The target is a putative pterin-4-alpha-carbinolamine dehydratase from Flavobacteriaceae, possibly a single domain of the protein. Its site comprised a largely hydrophobic helical face, flanked by charged residues, and a neighbouring strand and loop.

Target sequence: MEKLSSKQIKDQMSSLEGWEFVNDGIETSFEFKNFKEAFTVMTRIAFECEAQNHHPEWSNVYNSLNIRLSTHDAKGVTEKDFTLARSIEKIIESE

Starting binder, a 91-residue minibinder: DPPPKAKNKLDLRLTVTLDSKKGILILAVKGEKEITDWLIKKAGSVEKFQEFLYEEFMKVAPEYMDVDNTTVRIDLIDLETGEIDSKEFKN

Structure prediction before any mutation:
């Protein structure tokens, strides 16, 4: 999977509200009502990660979830990162 | 008590692994000891925390797979030491 160009990243980012391109990765954060709700969403995301064989760097403290996506082997952002980001957003919307 | 602050960016990580041939579904929860200890204290014990995770996990898992006759294993993994506290639940 090839690293996306700056133009490709800009185009893909235009459809992802709330995400930022930072240090060769894409990042976002979510806040939930409590740990239970954060855990439920993390569980759904975990199933998607297994299905796509692609895993985020993520951080959860109680009701807060921070997510960073990058493709380590490509040393940057690839289409896999955007595909997973879109799946994550769909999960958040169906909450 | 307020939740402790993370010392690094990977405070709690969930991984789901399915071994359909053995009928085993594994939820691995890897986190900093301070965060997991705080969650364990809120639940009352390690076993009660694992029961909580199992119950919440099973509300979601059927949406993604057939859970009939599946053993679910909840692994609590210390991020720094790699120590594992496991409990199996039969569905």
């Amino acid at each position: 999977m090839e690293k996306l160009s700056s133009k490709q990243i800009k185009d893909q980012m235009s459809s992802l509200e709330g995400w930022e391109f930072v240090n060769d990765g894409i990042e976002t954060s979510f806040e939930f009502k409590n740990f239970k709700e954060a855990f439920t969403v993390m569980t759904r995301i975990a199933f998607e990660c297994e299905a796509q064989n692609h895993h985020p760097e993520w951080s959860n403290v109680y009701n807060s979830l921070n997510i960073r996506l990058s493709t380590h082997d490509a040393k940057g952002v690839t289409e896999k990162d955007f595909t997973l980001a879109r799946s994550i957003e769909k999960i958040i919307e169906s909450e | 008590d307020p939740p402790p602050k993370a010392k690094n960016k990977l405070d709690l990580r969930l991984t789901v692994t399915l071994d359909s041939k053995k009928g085993i579904l594994i939820l691995a929860v890897k986190g900093e000891k301070e965060i997991t200890d705080w969650l364990i204290k809120k639940a009352g014990s390690v076993e009660k925390f694992q029961e909580f995770l199992y119950e919440e996990f099973m509300k979601v898992a059927p949406e993604y797979m057939d859970v009939d006759n599946t053993t679910v294993r909840i692994d609590l993994i210390d991020l720094e030491t790699g120590e594992i506290d496991s409990k199996e639940f039969k569905n």

All structures and binding changes were computed predictions, with nothing measured. Every mutation was in the binder, and each mutant was compared with the parent sequence, the best design up to that point.

## Mutant 1

Phenylalanine in place of Val60 likely lost on binding. This second-helix valine had packed against target Thr43, Arg44 and Phe47. The ring traded Thr43 for Thr40, suggesting it was too bulky to sit the same way.

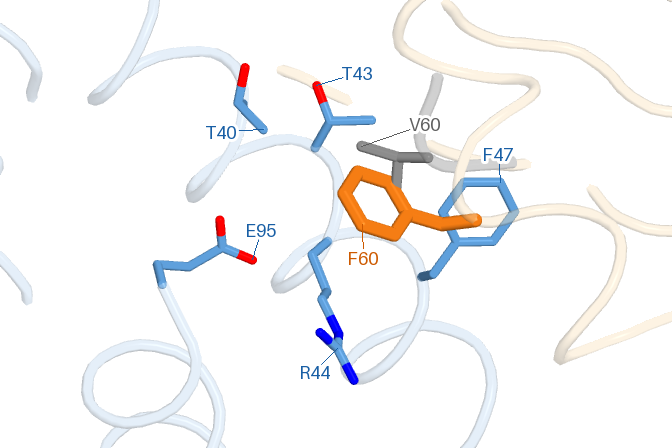
Phenylalanine in place of Val60 beside target Thr40, Thr43, Arg44 and Phe47, with the old side chain gray, the new orange and target residues blue. Here and below, any dashes link polar atoms that lie close in one sampled model; the description keeps to bonds found in a majority of the models.

## Mutant 2

The binder with aspartate in place of Tyr64 was predicted to bind far less well than the parent sequence. Tyrosine had lain against target Arg44 and Phe47, cover a short, charged group could hardly supply. The mutant could not be placed reliably, leaving its contacts unknown.

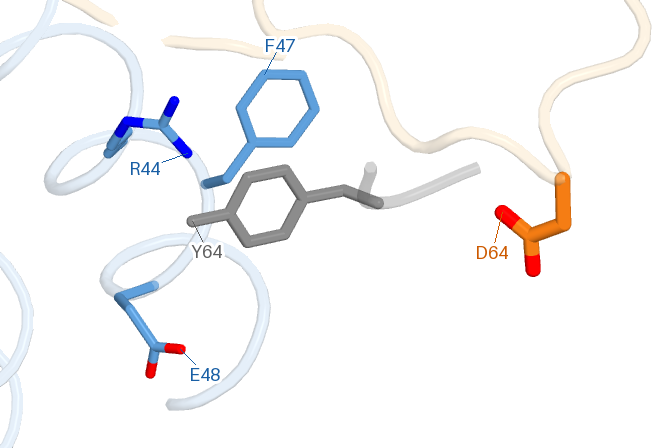
Aspartate in place of Tyr64, overlaid on the earlier pose, with target Arg44 and Phe47.

## Mutant 3

Glutamate in place of Arg13 brought essentially no change in computed affinity. This first-strand arginine had rested on target Trp58, which glutamate only grazed, so the contact seemed dispensable.

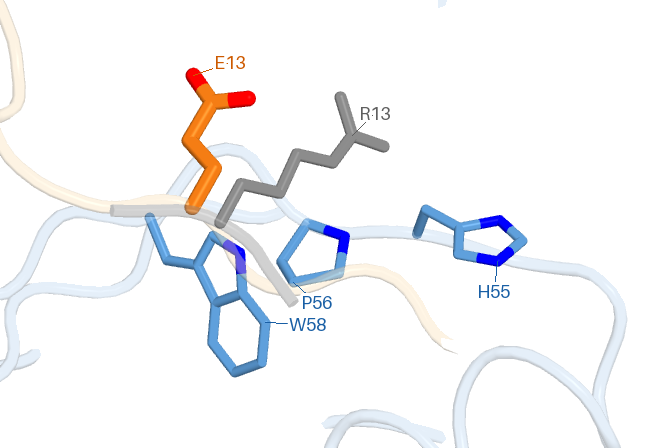
Glutamate in place of Arg13, near target His55, Pro56 and Trp58.

## Mutant 4

With threonine in place of Ile35 and tryptophan in place of Phe49, predicted affinity stayed about level. Threonine lost a faint contact with target Val61. Tryptophan settled more fully on target Phe35, but binder Leu39 left that ring and Leu12 left target Asn60, perhaps offsetting the gain.

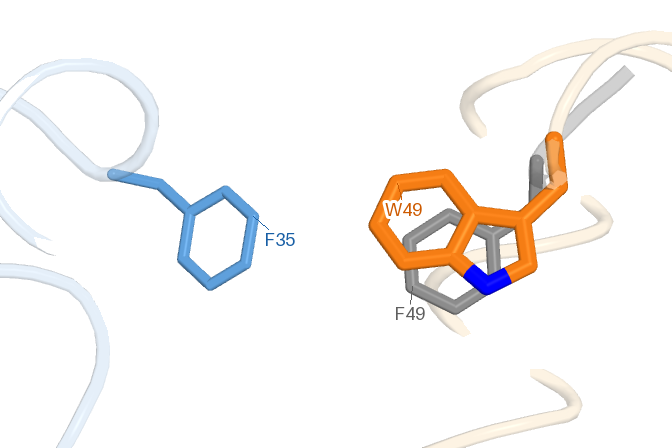
Tryptophan in place of Phe49, beside target Phe35.

## Mutant 5

Lysine in place of Arg13 likely tied on binding. It preserved both the positive charge and the packing on target Trp58.

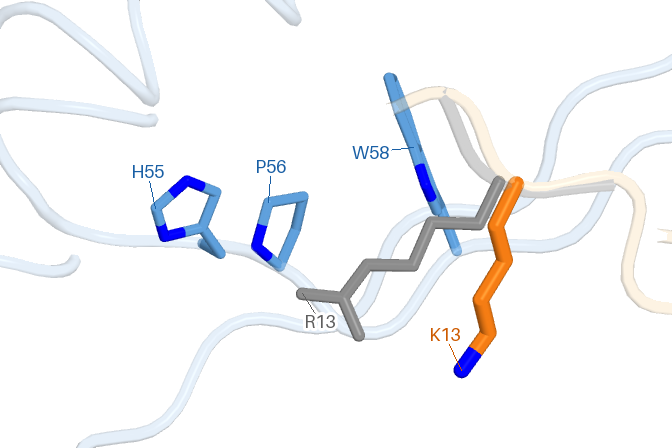
Lysine in place of Arg13, near target His55, Pro56 and Trp58.

## Mutant 6

The binder with alanine in place of Val60 underperformed the parent sequence in modelled binding. Alanine still met target Arg44 and Phe47 but missed Thr43. Since a larger residue had also fared worse, valine's size appeared to suit the space.

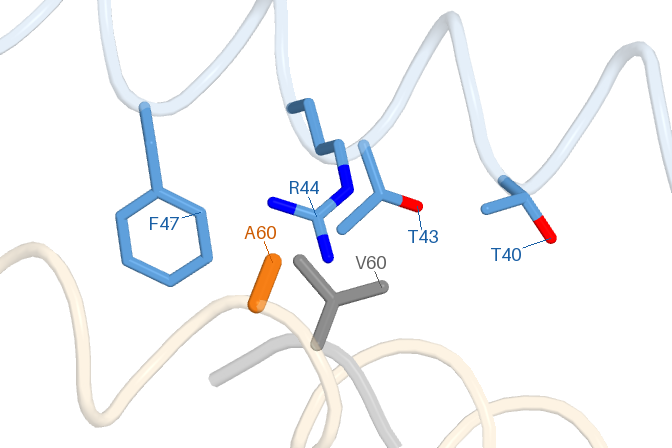
Alanine in place of Val60, with target Thr40, Thr43, Arg44 and Phe47.

## Mutant 7

Valine in place of Met65 made no appreciable difference to expected affinity. Either residue, in the loop after the second helix, only brushed target Phe47.

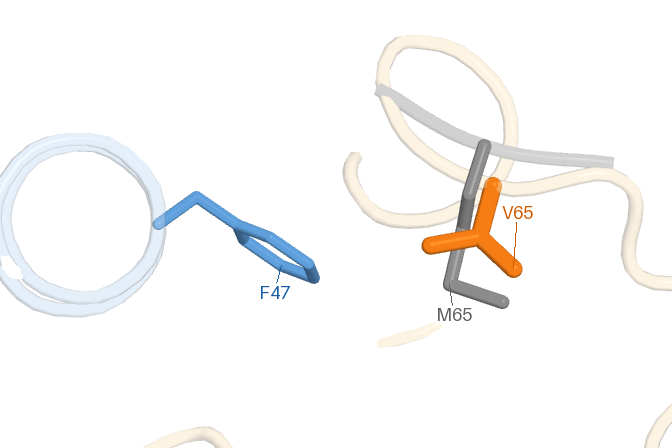
Valine in place of Met65, near target Phe47.

## Mutant 8

With lysine in place of Arg13 and aspartate in place of Glu63, predicted affinity held about steady. Lysine this time had no lasting target contact, while the shorter acid preserved the salt bridge to target Arg44.

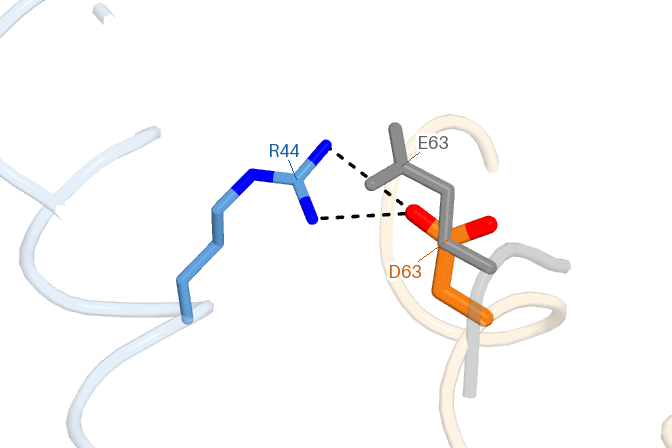
Aspartate in place of Glu63, beside target Arg44.

## Mutant 9

Isoleucine in place of Pro3 likely drew level on binding. It kept this loop's contact with target Tyr62 and added Val61, without evident benefit.

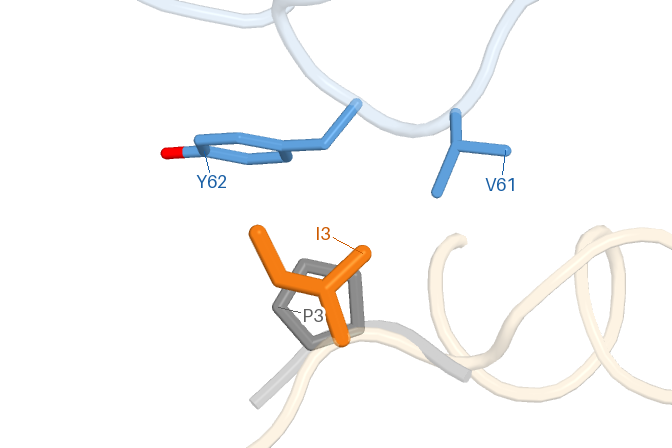
Isoleucine in place of Pro3, with target Val61 and Tyr62.

## Mutant 10

The binder with lysine in place of Glu56 fell behind the parent sequence in computed binding. Packing against target Lys36 and Phe39 survived, but the salt bridge to Lys36 became a meeting of positive charges, the probable cause of the loss.

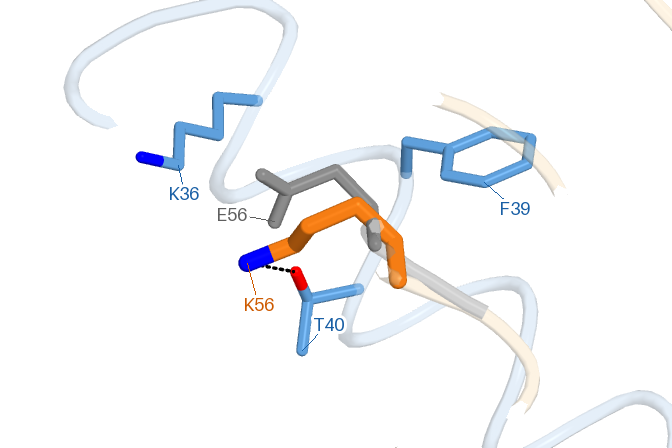
Lysine in place of Glu56, with target Lys36, Phe39 and Thr40.

## Mutant 11

Methionine in place of Ile35 gave a gain in predicted affinity and was carried forward. This first-helix position merely swapped a glancing contact with target Val61 for one with Tyr62. The benefit may have come from repacking of the binder's first strand, where Leu14 moved from target Phe39 to Phe35, Val16 gained target Phe39 and Met42, and Leu12 lost contacts.

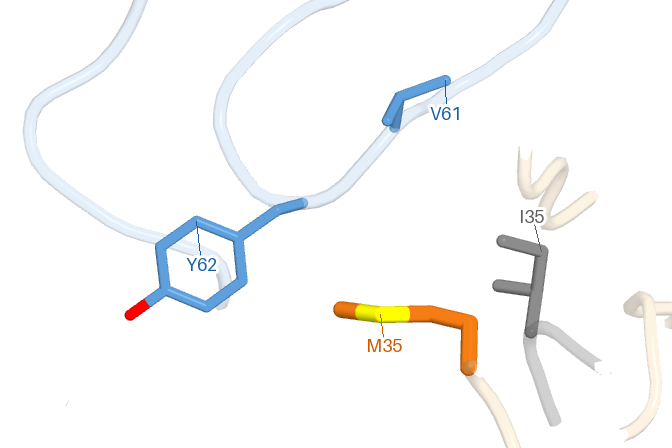
Methionine in place of Ile35, near target Val61 and Tyr62.

## Mutant 12

With lysine in place of Leu27, modelled affinity rose, and this became the parent sequence. The second-strand leucine had packed on target Phe39, whereas lysine scarcely reached Trp58. The binder shifted, bringing its Ile26, Val29 and Leu39 onto target Ala46, Ser59 and Tyr62, respectively. The new pose seemed a likelier explanation than any contact by lysine.

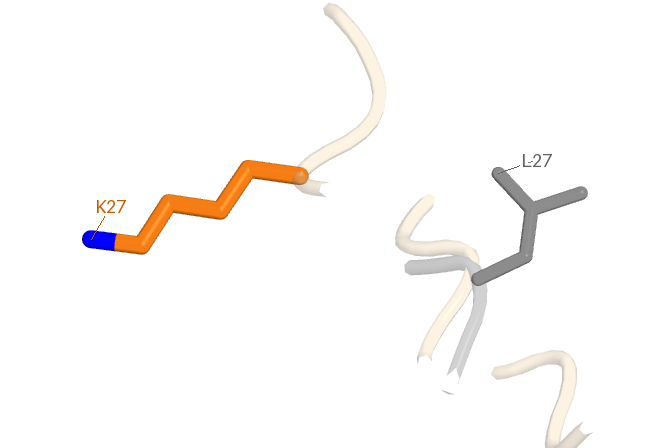
Lysine in place of Leu27, with the old binder overlaid on the new pose and no target residue close enough to draw.

## Mutant 13

Histidine in place of Val60 together with aspartate in place of Tyr64 likely lost on binding. Histidine added target Thr40 to valine's contacts, but aspartate gave up the packing on target Arg44 and Phe47, and binder Glu63 lost its salt bridge. Either mutation could have been responsible.

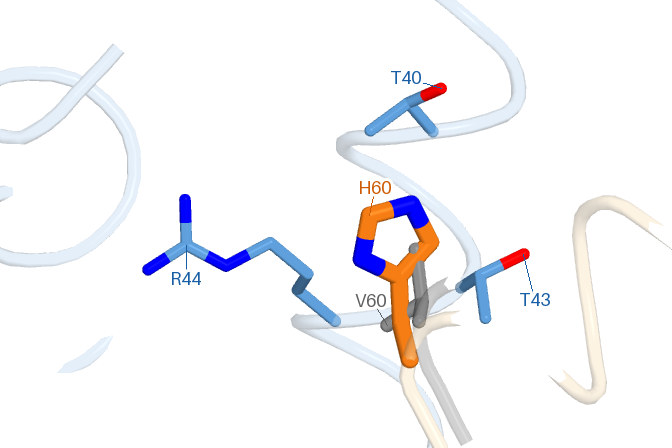
Histidine in place of Val60, with target Thr40, Thr43 and Arg44.

## Mutant 14

The binder with phenylalanine in place of Leu25 and asparagine in place of Asp37 outperformed the parent sequence in predicted binding, and both mutations were kept. Position 25 still only skimmed target Glu50, and position 37 stayed off the target, so their contacts did not explain the gain. A new backbone hydrogen bond from binder Ala28 to target Trp58 may have helped.

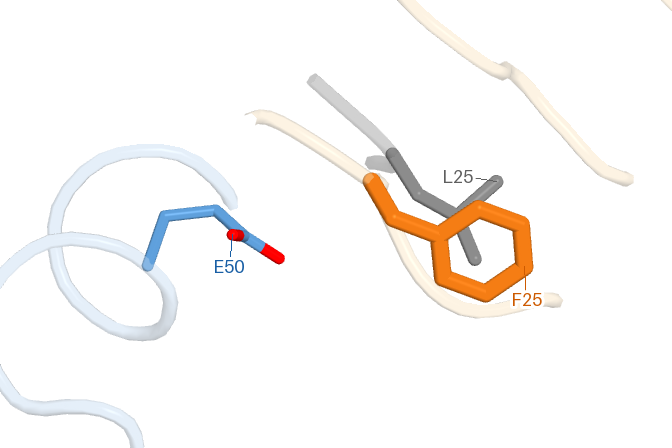
Phenylalanine in place of Leu25, near target Glu50.

## Mutant 15

Restoring leucine in place of Lys27 caused a large loss in computed affinity. Leucine returned to target Phe39 and the pose shifted. Binder Ala28 lost its hydrogen bond to target Trp58, and Val29 left target Met42, suggesting that this arrangement pulled the second strand away.

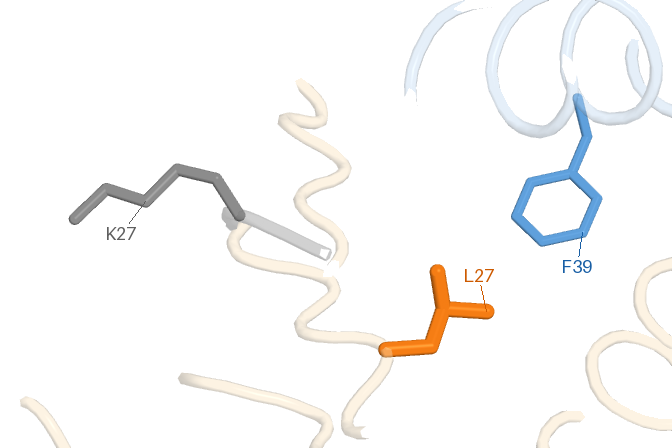
Leucine in place of Lys27, with target Phe39 and the old binder overlaid on the new pose.

## Mutant 16

With alanine in place of Val60, predicted affinity fell in this background too. Valine's packing on target Thr43 and Arg44 dwindled to slight contact, consistent with an underfilled space.

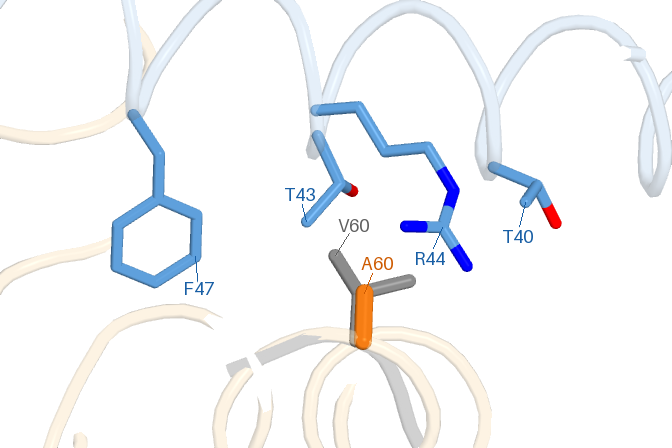
Alanine in place of Val60, near target Thr40, Thr43, Arg44 and Phe47.

## Mutant 17

Phenylalanine in place of Asp19, leucine in place of Lys27 and serine in place of Ala28 likely won on binding, and all were carried forward. Position 19 stayed off the target, and serine kept the backbone bond to target Trp58. Leucine now packed against target Thr43, Ala46 and Trp58, while binder Val16 and Phe57 gained target Phe39. Leucine alone had fared much worse, so its value apparently depended on one or both companions.

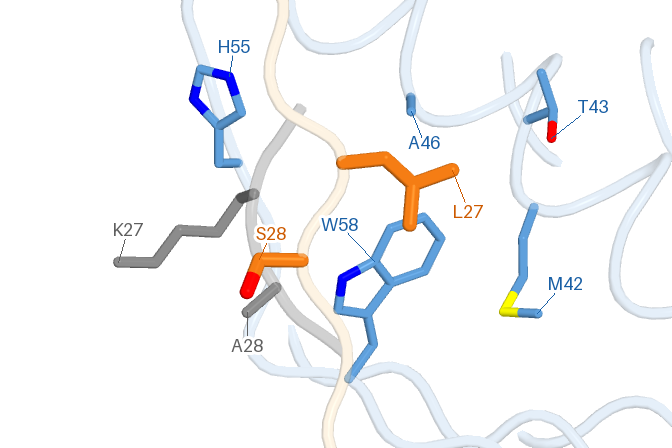
Leucine in place of Lys27 and serine in place of Ala28, with target Met42, Thr43, Ala46 and Trp58.

## Mutant 18

The binder with tyrosine in place of Ser28, methionine in place of Lys30 and proline in place of Glu56 fell far short of the parent sequence in modelled binding. Backbone bonds to target Trp58 and Asn60 persisted, and methionine added packing on Ser59. Proline kept target Phe39 but lost Lys36 and may have strained the second helix, though no mutation could be blamed individually.

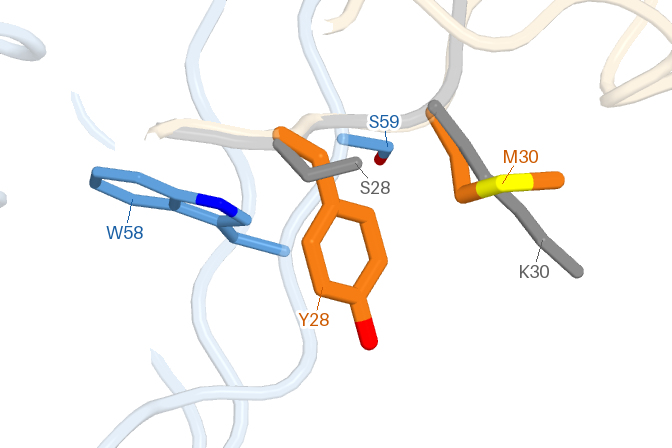
Methionine in place of Lys30 and tyrosine in place of Ser28, with target Trp58 and Ser59.

## The final design

Mutant 17 was the overall best, with a confidently modelled interface and far better predicted binding than the start. It carried Phe19, Phe25, Ser28, Met35 and Asn37, with the original leucine back at 27.

Final sequence: DPPPKAKNKLDLRLTVTLFSKKGIFILSVKGEKEMTNWLIKKAGSVEKFQEFLYEEFMKVAPEYMDVDNTTVRIDLIDLETGEIDSKEFKN

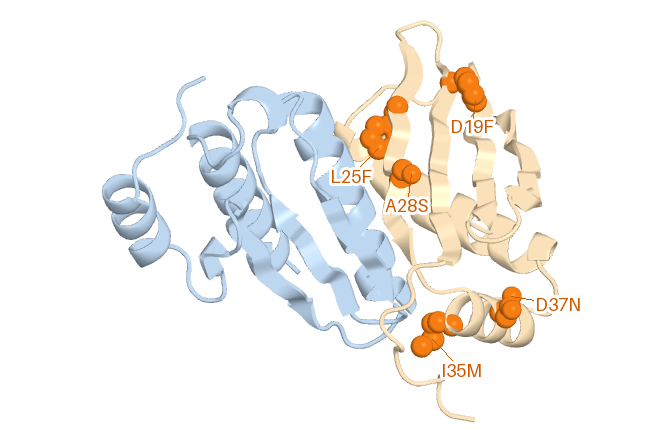
The final complex, with the target pale blue, the binder pale orange and side chains differing from the start as orange spheres.

## What the target wanted

The predictions favored hydrophobic cover of the target's helical face. Binder Phe49, Phe52 and Leu53 met target Phe35, while Leu14, Val16 and Phe57 met Phe39. Medium-sized Val60 suited target Thr43 and Arg44, and aromatic Tyr64 covered Arg44 and Phe47. Glutamate was preferred to lysine at binder position 56, beside target Lys36, and either acid served at 63, opposite Arg44.

They also favored backbone bonds from binder positions 28 and 30 to the target strand at Trp58 and Asn60. Alongside, binder Phe25 ended up on target Ala46, Phe47 and Glu50, and Met35 on target Val61 and Tyr62. Leu27 suited the final background, where it faced target Thr43, Ala46 and Trp58 rather than Phe39.

Binder positions 3, 13 and 65 tolerated the mutations tried. The predictions argued against shrinking or enlarging Val60, aspartate at 64, lysine or possibly proline at 56, and mutations that broke the pairing of the strands.